The target is an SH3 domain-containing protein from Ruminococcus: MLLKAYRLPDEVRQQACLPAYFTFEWVDKTLKVDYCTYLNLRSGPSTDYPILRSVPAVTETHIIAKCTENGWYRVIANGTVAYQCGYYFSNIQ

The starting binder was a nanobody: EVQLVESGGGVVQPGGSLRLSCAASGFTISTYYMYWYRQAAGIERELIASINKRGIIYYVDSVKGRFTISRDNSENTMYLQMNSLRAEDTGLYYCAADSGENPTYRIDYWGQGTLVTVSS

Predicted starting complex, target first:
Amino acid sequence: MLLKAYRLPDEVRQQACLPAYFTFEWVDKTLKVDYCTYLNLRSGPSTDYPILRSVPAVTETHIIAKCTENGWYRVIANGTVAYQCGYYFSNIQ
Amino acid sequence: EVQLVESGGGVVQPGGSLRLSCAASGFTISTYYMYWYRQAAGIERELIASINKRGIIYYVDSVKGRFTISRDNSENTMYLQMNSLRAEDTGLYYCAADSGENPTYRIDYWGQGTLVTVSS
């Protein structure tokens, strides 16, 4: 099991006294967005972070890490790192 | 009726400044996540700045140090001060609002947009 801490943007951390890092377990899998019509992509691993954009259900998503504290996924979306709630994913059939 | 009305857009030379306003009605801006998005031709709307209901401010890297988001709760108005404008800042600027309560919700409300053109 590989663990890595990712630094959050300083502006968010300094203003809100949020943790400087979240702990992630390395994961390398592709899942599909499910159990919702759209799923938000966020700049950090909780609803405290702004929505960058949303993707519709059935969007195939490359998961690169899972937050050990809250189960949010660190994902690659169009070449950019972002975060999504891990609850809304299912296996591709 | 919820409305977001942007103003302050216009034509400006590179290096210039503009101040955008987003006047909100039908809800209280301090209880919502408030956003500035921009859209250049042929590109998806992109987040550029936000202030959430806890007062946390976020900027994308391309505008850090040049743009400043703020709000005036007594006027129910959000602002974007844009300095050191560049040609790549050209686009339609939207304010947006959402409750921030659900990971699956899209942005609840959008303004109509105000056009910013940076040209020599």

Residues are numbered sequentially along each chain, not by an antibody convention. All structures and binding effects described here were calculated, and none was measured.

The site on the target spanned a helical patch around Val12 and Ala16, a loop from Ser43 to Ile51, and a neighboring surface formed by Tyr38, Asn40, Trp72, Cys85 and Tyr88. The nanobody's CDR1 and nearby framework lay against the loop, CDR2 reached from the loop to the helical patch, and CDR3 covered the surface around target Asn40.

## Step 1: Position 35

Mutating tyrosine 35 to tryptophan in CDR1 was predicted to weaken binding. The tyrosine had rested against target Pro50 and Ile51, and with tryptophan the model could not place the nanobody reliably. The larger ring may not fit against this loop.

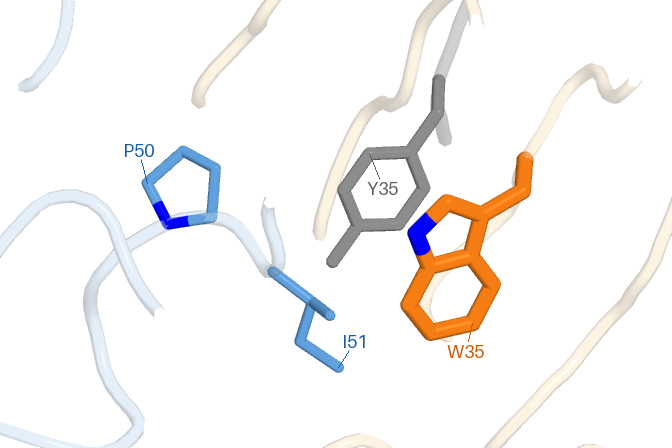
Tyrosine 35 to tryptophan beside target Pro50 and Ile51, with the old side chain gray, the new one orange and target residues blue. Only one of the repeated predictions is pictured each time, with dashes for its possible hydrogen bonds; some don't hold up in repeat predictions, and the text doesn't count them.

## Step 2: Position 58

The calculation disfavored tyrosine 58 to lysine in CDR2. The ring had lain across target Val12, Ser43 and Pro50, whereas the variant had no dependable binding geometry. A flexible, charged chain is probably a poor cover for this largely nonpolar patch.

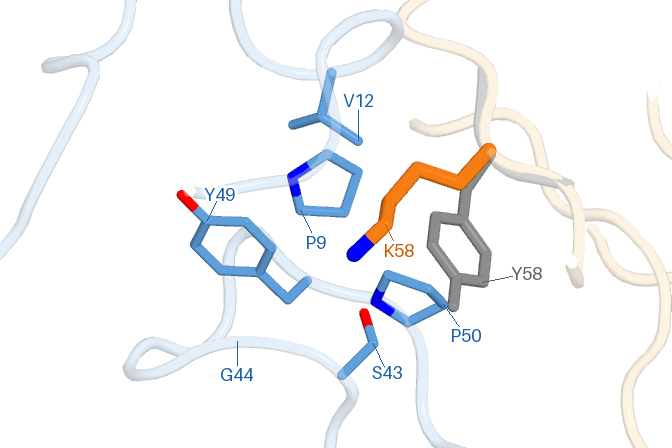
Tyrosine 58 to lysine, overlaid on the earlier pose, near target Val12, Ser43 and Pro50.

## Step 3: Position 106

Changing arginine 106 to valine in CDR3 made binding less likely, by the model. Arginine had leaned on target Tyr38, which a short, branched side chain might not reach. The variant's placement was too uncertain to confirm that explanation, and the starting sequence was kept.

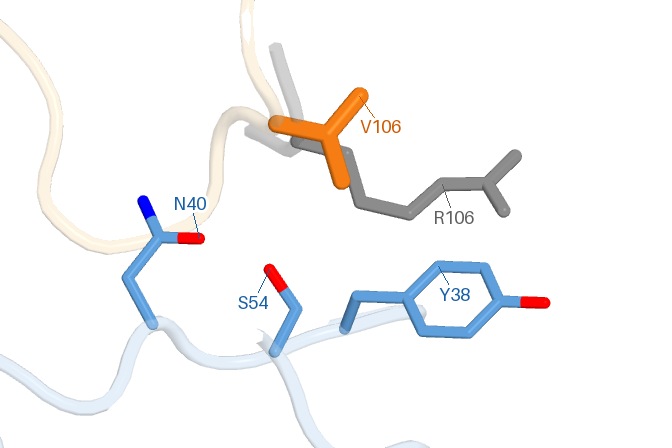
Arginine 106 to valine, with target Tyr38, Asn40 and Ser54.

## Step 4: Position 98

With aspartate 98 mutated to glutamate in CDR3, the nanobody was predicted to bind better. Aspartate had only grazed target Ile51, while glutamate settled against it and formed a salt bridge with target Arg42. The extra methylene apparently brought the same negative charge within reach of a partner. This variant became the working design.

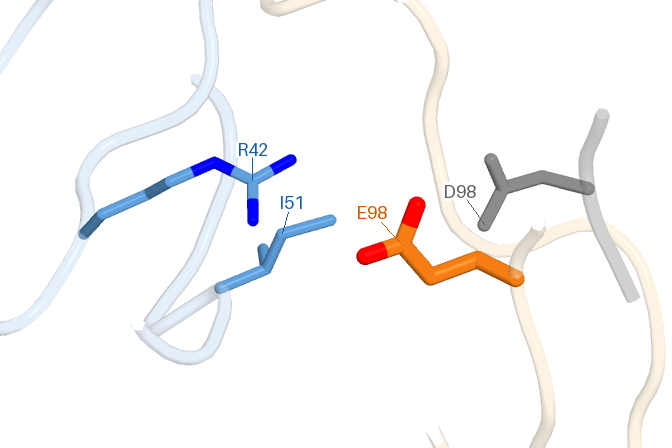
Aspartate 98 to glutamate, with target Arg42 and Ile51.

## Step 5: Position 33

Tyrosine 33 to leucine in CDR1 was predicted to bind much more tightly. In the working design, the tyrosine had pressed against target Asp48, Tyr49 and Pro50. Leucine merely brushed target Arg42, Thr47, Asp48 and Tyr49. These lighter contacts do not explain so large a gain, although the ring may have crowded the loop. Leu33 was carried forward with Glu98.

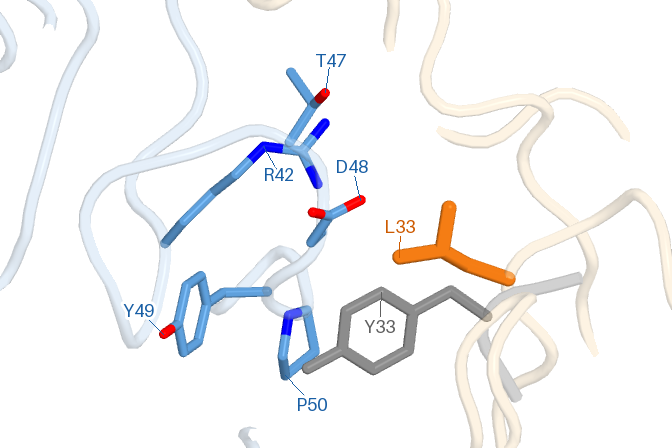
Tyrosine 33 to leucine, with target Arg42 and Thr47 through Pro50.

## Step 6: Positions 104 and 106

Threonine 104 to valine, paired with arginine 106 to glycine, was disfavored by the calculation. Valine kept the threonine's contacts with target Cys36 and Tyr88, but glycine gave up the arginine's with target Tyr38 and Ser54. Outside CDR3, binder Tyr35 and Leu47 lost their packing against target Ile51 and Pro50, respectively, and binder Tyr37 lost its hydrogen bond to the Ile51 backbone. The cost could not be assigned to either mutation.

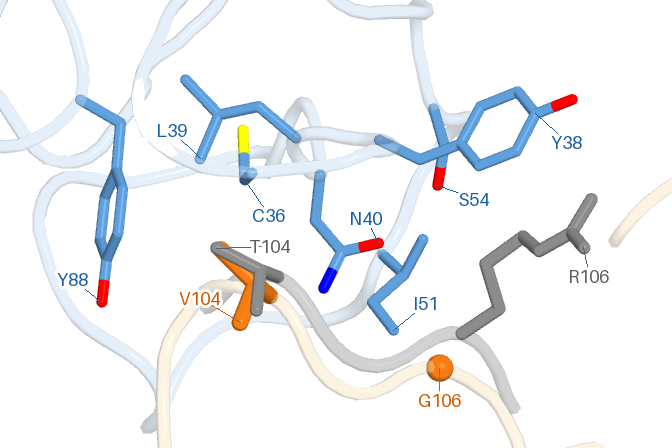
Threonine 104 to valine and arginine 106 to glycine, near target Cys36, Tyr38, Ser54 and Tyr88.

## Step 7: Positions 57 and 58

Combining isoleucine 57 to tyrosine with tyrosine 58 to leucine gave weaker predicted binding. Isoleucine had skimmed target Gln15, and its replacement found no lasting partner. Leu58 still met target Pro50, but lacked the tyrosine's contact with target Ser43 and its backbone hydrogen bond to Gln15. The pair seems to have loosened CDR2's fit.

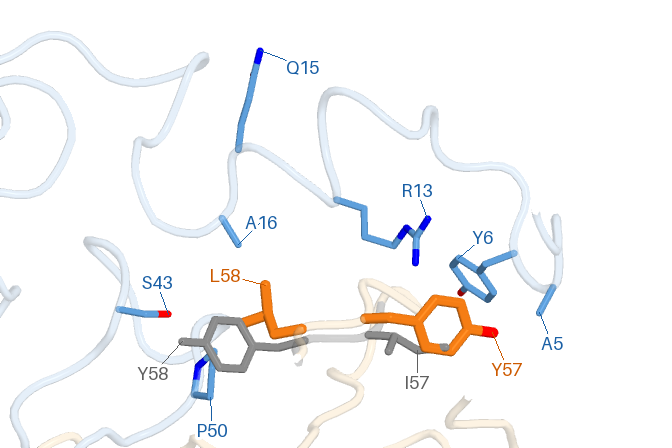
Isoleucine 57 to tyrosine and tyrosine 58 to leucine, near target Gln15, Ser43 and Pro50.

## Step 8: Positions 102 and 105

A variant with asparagine 102 to leucine and tyrosine 105 to leucine was predicted to bind worse. Position 102 stayed at the fringe of the interface, and position 105 kept its backbone hydrogen bond to target Asn40. Binder Arg54 even gained a contact with target Leu18, so the contacts leave the decline unexplained.

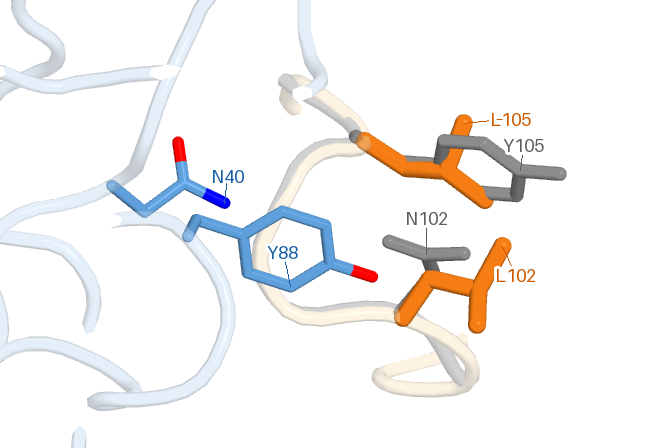
Asparagine 102 to leucine and tyrosine 105 to leucine, with target Asn40 and Tyr88.

## Step 9: Positions 104 and 105

The model rated threonine 104 to valine plus tyrosine 105 to serine less likely to bind. Both positions kept their contacts, and the backbones of binder Val104 and Arg106 gained hydrogen bonds to target Tyr38. However, binder Pro103 lost its main-chain hydrogen bond to the backbone of target Asn40. CDR3 may have shifted toward Tyr38 at the expense of a more useful interaction.

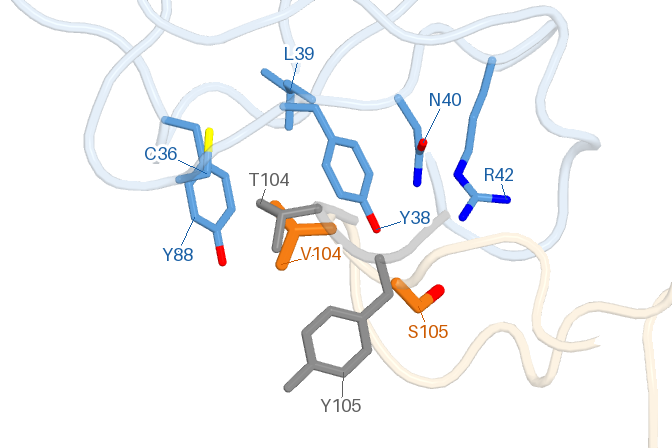
Threonine 104 to valine and tyrosine 105 to serine, near target Tyr38, Asn40 and Tyr88.

## Step 10: Position 56

Isoleucine 56 to leucine in CDR2 left predicted binding about the same. Isoleucine had sat on target Ala16, while leucine also reached target Val12, Leu18 and Tyr49. The broader hydrophobic contact brought no clear benefit by itself, and the working design kept Ile56.

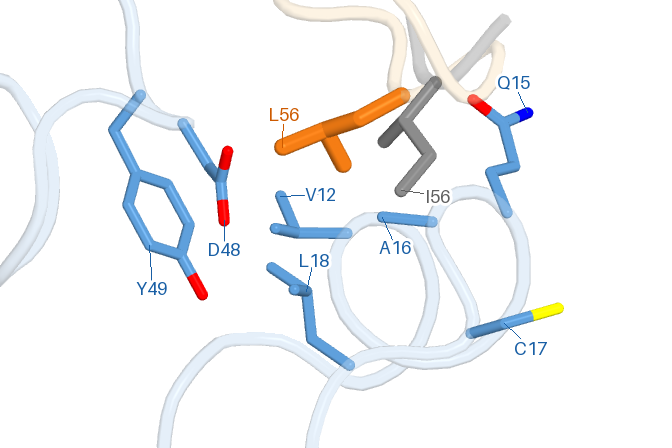
Isoleucine 56 to leucine, among target Val12, Ala16, Leu18 and Tyr49.

## Step 11: Positions 58 and 103

Tyrosine 58 to glutamine together with proline 103 to lysine was strongly disfavored by the calculation. No reliable complex emerged. The proline had nestled among target Thr47, Trp72, Cys85 and Tyr88 while its backbone bonded to target Asn40. Lysine would plausibly loosen CDR3 and put a charge in an aromatic pocket, but removing the ring at position 58 could also have contributed.

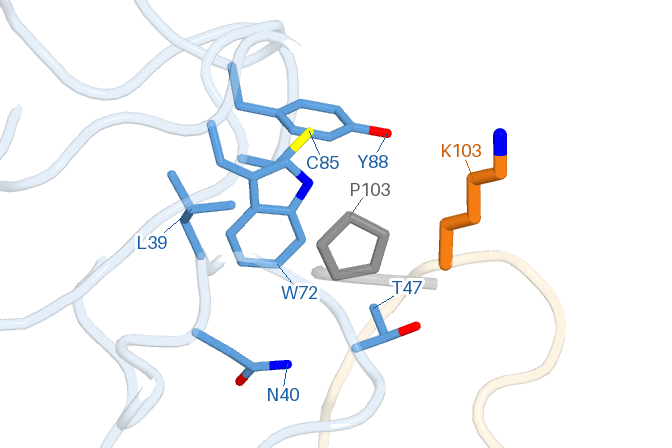
Proline 103 to lysine, overlaid on the earlier pose, near target Asn40, Trp72, Cys85 and Tyr88.

## Step 12: Position 106

Arginine 106 to histidine was predicted to bind far more weakly. The contacts with target Tyr38 and Ser54 gave way to a glancing one with target Asn40, and binder Leu47 moved from target Pro50 to Leu52. A short, rigid ring may take up room here without supplying arginine's reach.

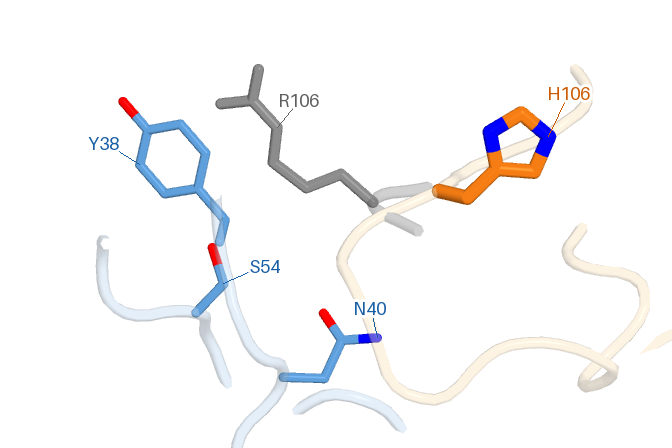
Arginine 106 to histidine, with target Tyr38, Asn40 and Ser54.

## Step 13: Position 35

By the model, tyrosine 35 to histidine made binding much less likely. The tyrosine had both covered target Pro50 and Ile51 and hydrogen-bonded to the Ile51 backbone, while the variant had no convincing placement. Taken with the tryptophan result, this suggests that tyrosine's particular length and hydroxyl matter more than simply having a ring.

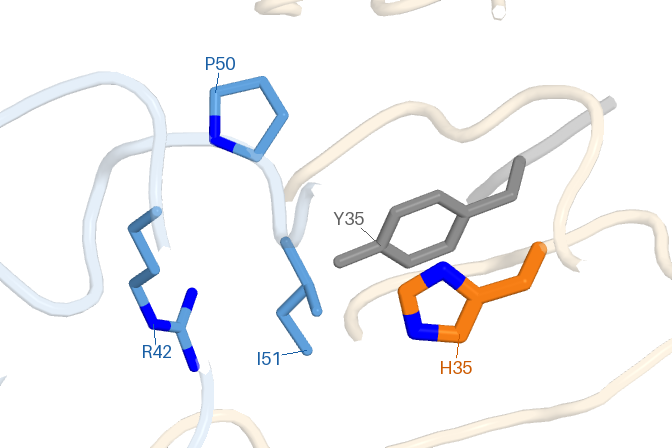
Tyrosine 35 to histidine, with target Arg42, Pro50 and Ile51.

## Step 14: Positions 58 and 105

Tyrosine 58 to phenylalanine with tyrosine 105 to phenylalanine was predicted to bind worse. Phe58 still lay on target Ser43 and Pro50, and Phe105 retained the backbone bond to target Asn40, but position 58's backbone bond to target Gln15 disappeared. Only hydroxyls had been removed, so that loss was presumably indirect, and either hydroxyl might have mattered.

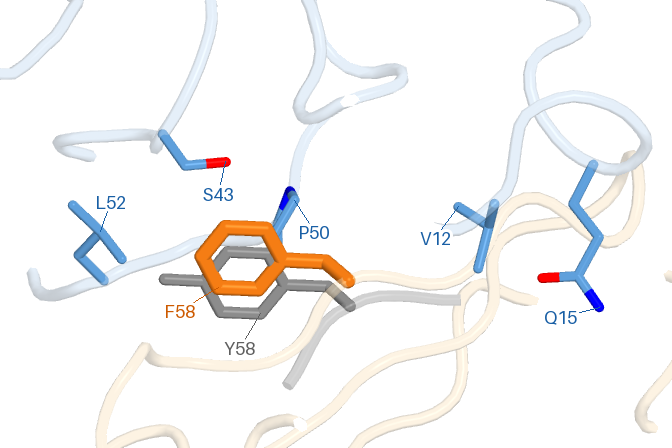
Tyrosine 58 to phenylalanine, near target Gln15, Ser43 and Pro50.

## Step 15: Positions 98 and 106

The calculation heavily disfavored glutamate 98 to aspartate combined with arginine 106 to glycine. The shorter acid lost the salt bridge to target Arg42 and most of its contact with target Ile51, while glycine left target Tyr38 and Ser54 behind. Step 4 suggests that shortening the acid was costly, though glycine's share was not separated.

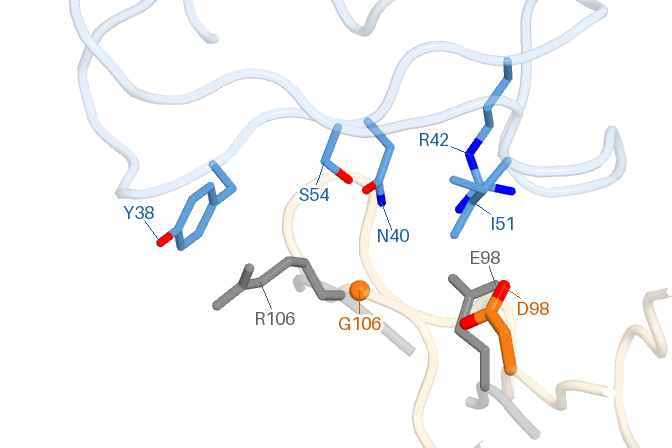
Glutamate 98 to aspartate and arginine 106 to glycine, near target Tyr38, Arg42, Ile51 and Ser54.

## Step 16: Position 102

Predicted binding weakened on mutating asparagine 102 to threonine. Both residues made only faint contact near target Asn40 and Arg42. Farther away, binder Ser50 came off target Pro50, and binder Ile56 came off target Ala16. A branched residue just before binder Pro103 may have altered CDR3's shape and, through it, the seating of CDR2.

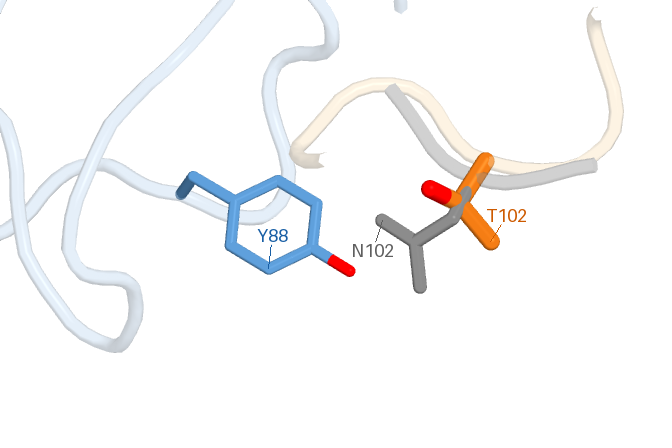
Asparagine 102 to threonine, with target Tyr88.

## Step 17: Positions 58 and 104

With tyrosine 58 changed to valine and threonine 104 to glutamate, the nanobody was predicted to bind far worse. Glutamate stayed against target Cys36 and Tyr88 and added a hydrogen bond to the latter. Valine reached only target Pro50, losing Ser43 and Gln15. This fits a need for tyrosine at position 58, although the new charge may also have hurt.

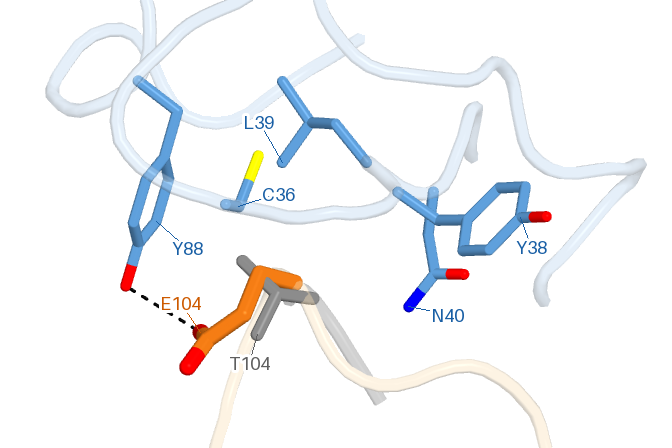
Threonine 104 to glutamate, near target Cys36 and Tyr88.

## Step 18: Positions 56 and 106

Isoleucine 56 to leucine, paired with arginine 106 to glycine, was favored by the calculation. Leucine again extended from target Ala16 to Val12, Leu18 and Tyr49. Glycine gave up target Tyr38 and Ser54 and only grazed Ile51, and binder Tyr35, Tyr37 and Leu47 lost the same contacts as in step 6.

Since leucine alone had been neutral, glycine appears to have helped in its company, perhaps by letting CDR3 relax. The contacts do not explain the gain, and glycine was never tried alone. Both mutations entered the working design.

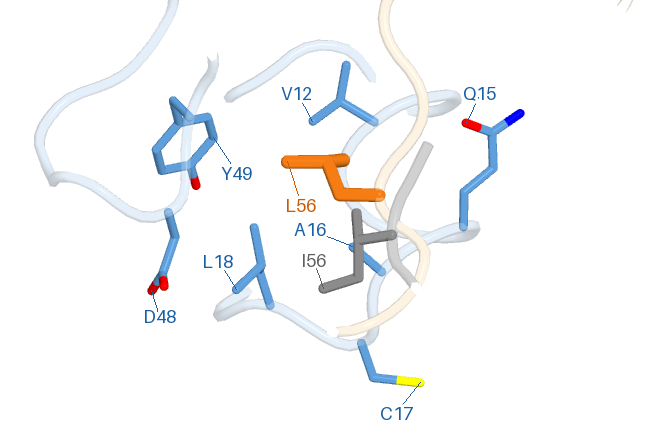
Isoleucine 56 to leucine, with target Val12, Ala16, Leu18 and Tyr49.

## Step 19: Positions 100 and 102

Glycine 100 to aspartate plus asparagine 102 to threonine was much less likely to bind, by the model. Glycine's backbone had hydrogen-bonded to target Thr47, whereas aspartate made no persistent contact. Position 102 remained peripheral, and binder Tyr37 regained its bond to target Ile51. CDR3 may need glycine's backbone freedom here, but Thr102 had already been unfavorable alone. Neither mutation was kept.

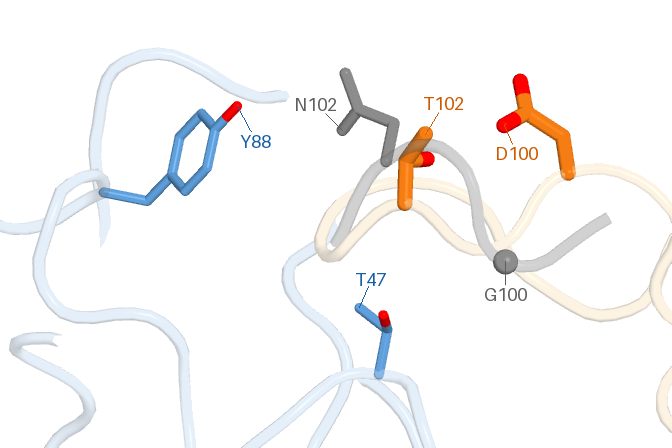
Glycine 100 to aspartate and asparagine 102 to threonine, with target Thr47 and Tyr88.

## The final design

The best design overall came from step 18: EVQLVESGGGVVQPGGSLRLSCAASGFTISTYLMYWYRQAAGIERELIASINKRGLIYYVDSVKGRFTISRDNSENTMYLQMNSLRAEDTGLYYCAAESGENPTYGIDYWGQGTLVTVSS

It carried Leu33, Leu56, Glu98 and Gly106, had a confidently modelled interface, and was predicted to bind far better than the starting nanobody.

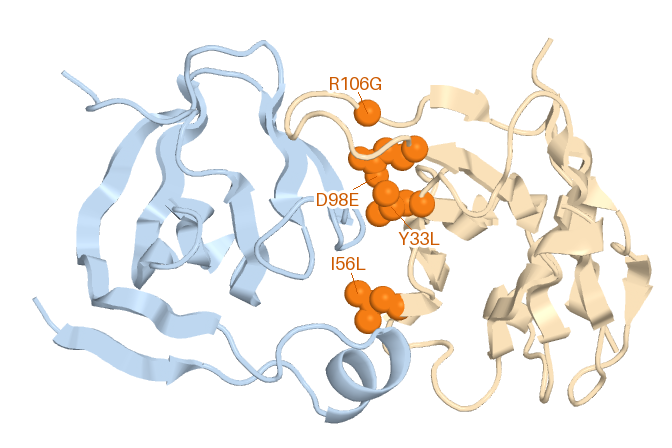
The final complex, with the target pale blue, the binder pale orange and side chains that differ from the start as orange spheres.

## What this target wants from a binder

Along the target's central loop, the predictions favor tyrosine at binder position 35, covering target Pro50 and bonding to the Ile51 backbone, and another at 58, lying over target Ser43 and Pro50. They favor glutamate at 98, long enough to pair with target Arg42, and leucine over the bulkier tyrosine at 33. Binder Asn52 and Arg54 supplied a hydrogen bond and a salt bridge to target Asp48, though neither was varied.

In CDR3, the favored arrangement seats Pro103 against target Trp72, Cys85 and Tyr88, with backbone hydrogen bonds to target Asn40 and Thr47. The predictions support keeping binder Gly100 and Asn102 through Tyr105, although only Asn102 was tested singly. Glycine at 106 was favored only alongside leucine at 56, which faces the target's hydrophobic helical patch.

The calculations argue against tryptophan or histidine at binder position 35, lysine at 58, threonine at 102, and valine or histidine at 106. Every pair of mutations that removed Tyr58 also fared worse. Added contact was a poor guide by itself, since the predictions favor more reach at position 98 but less bulk at 33.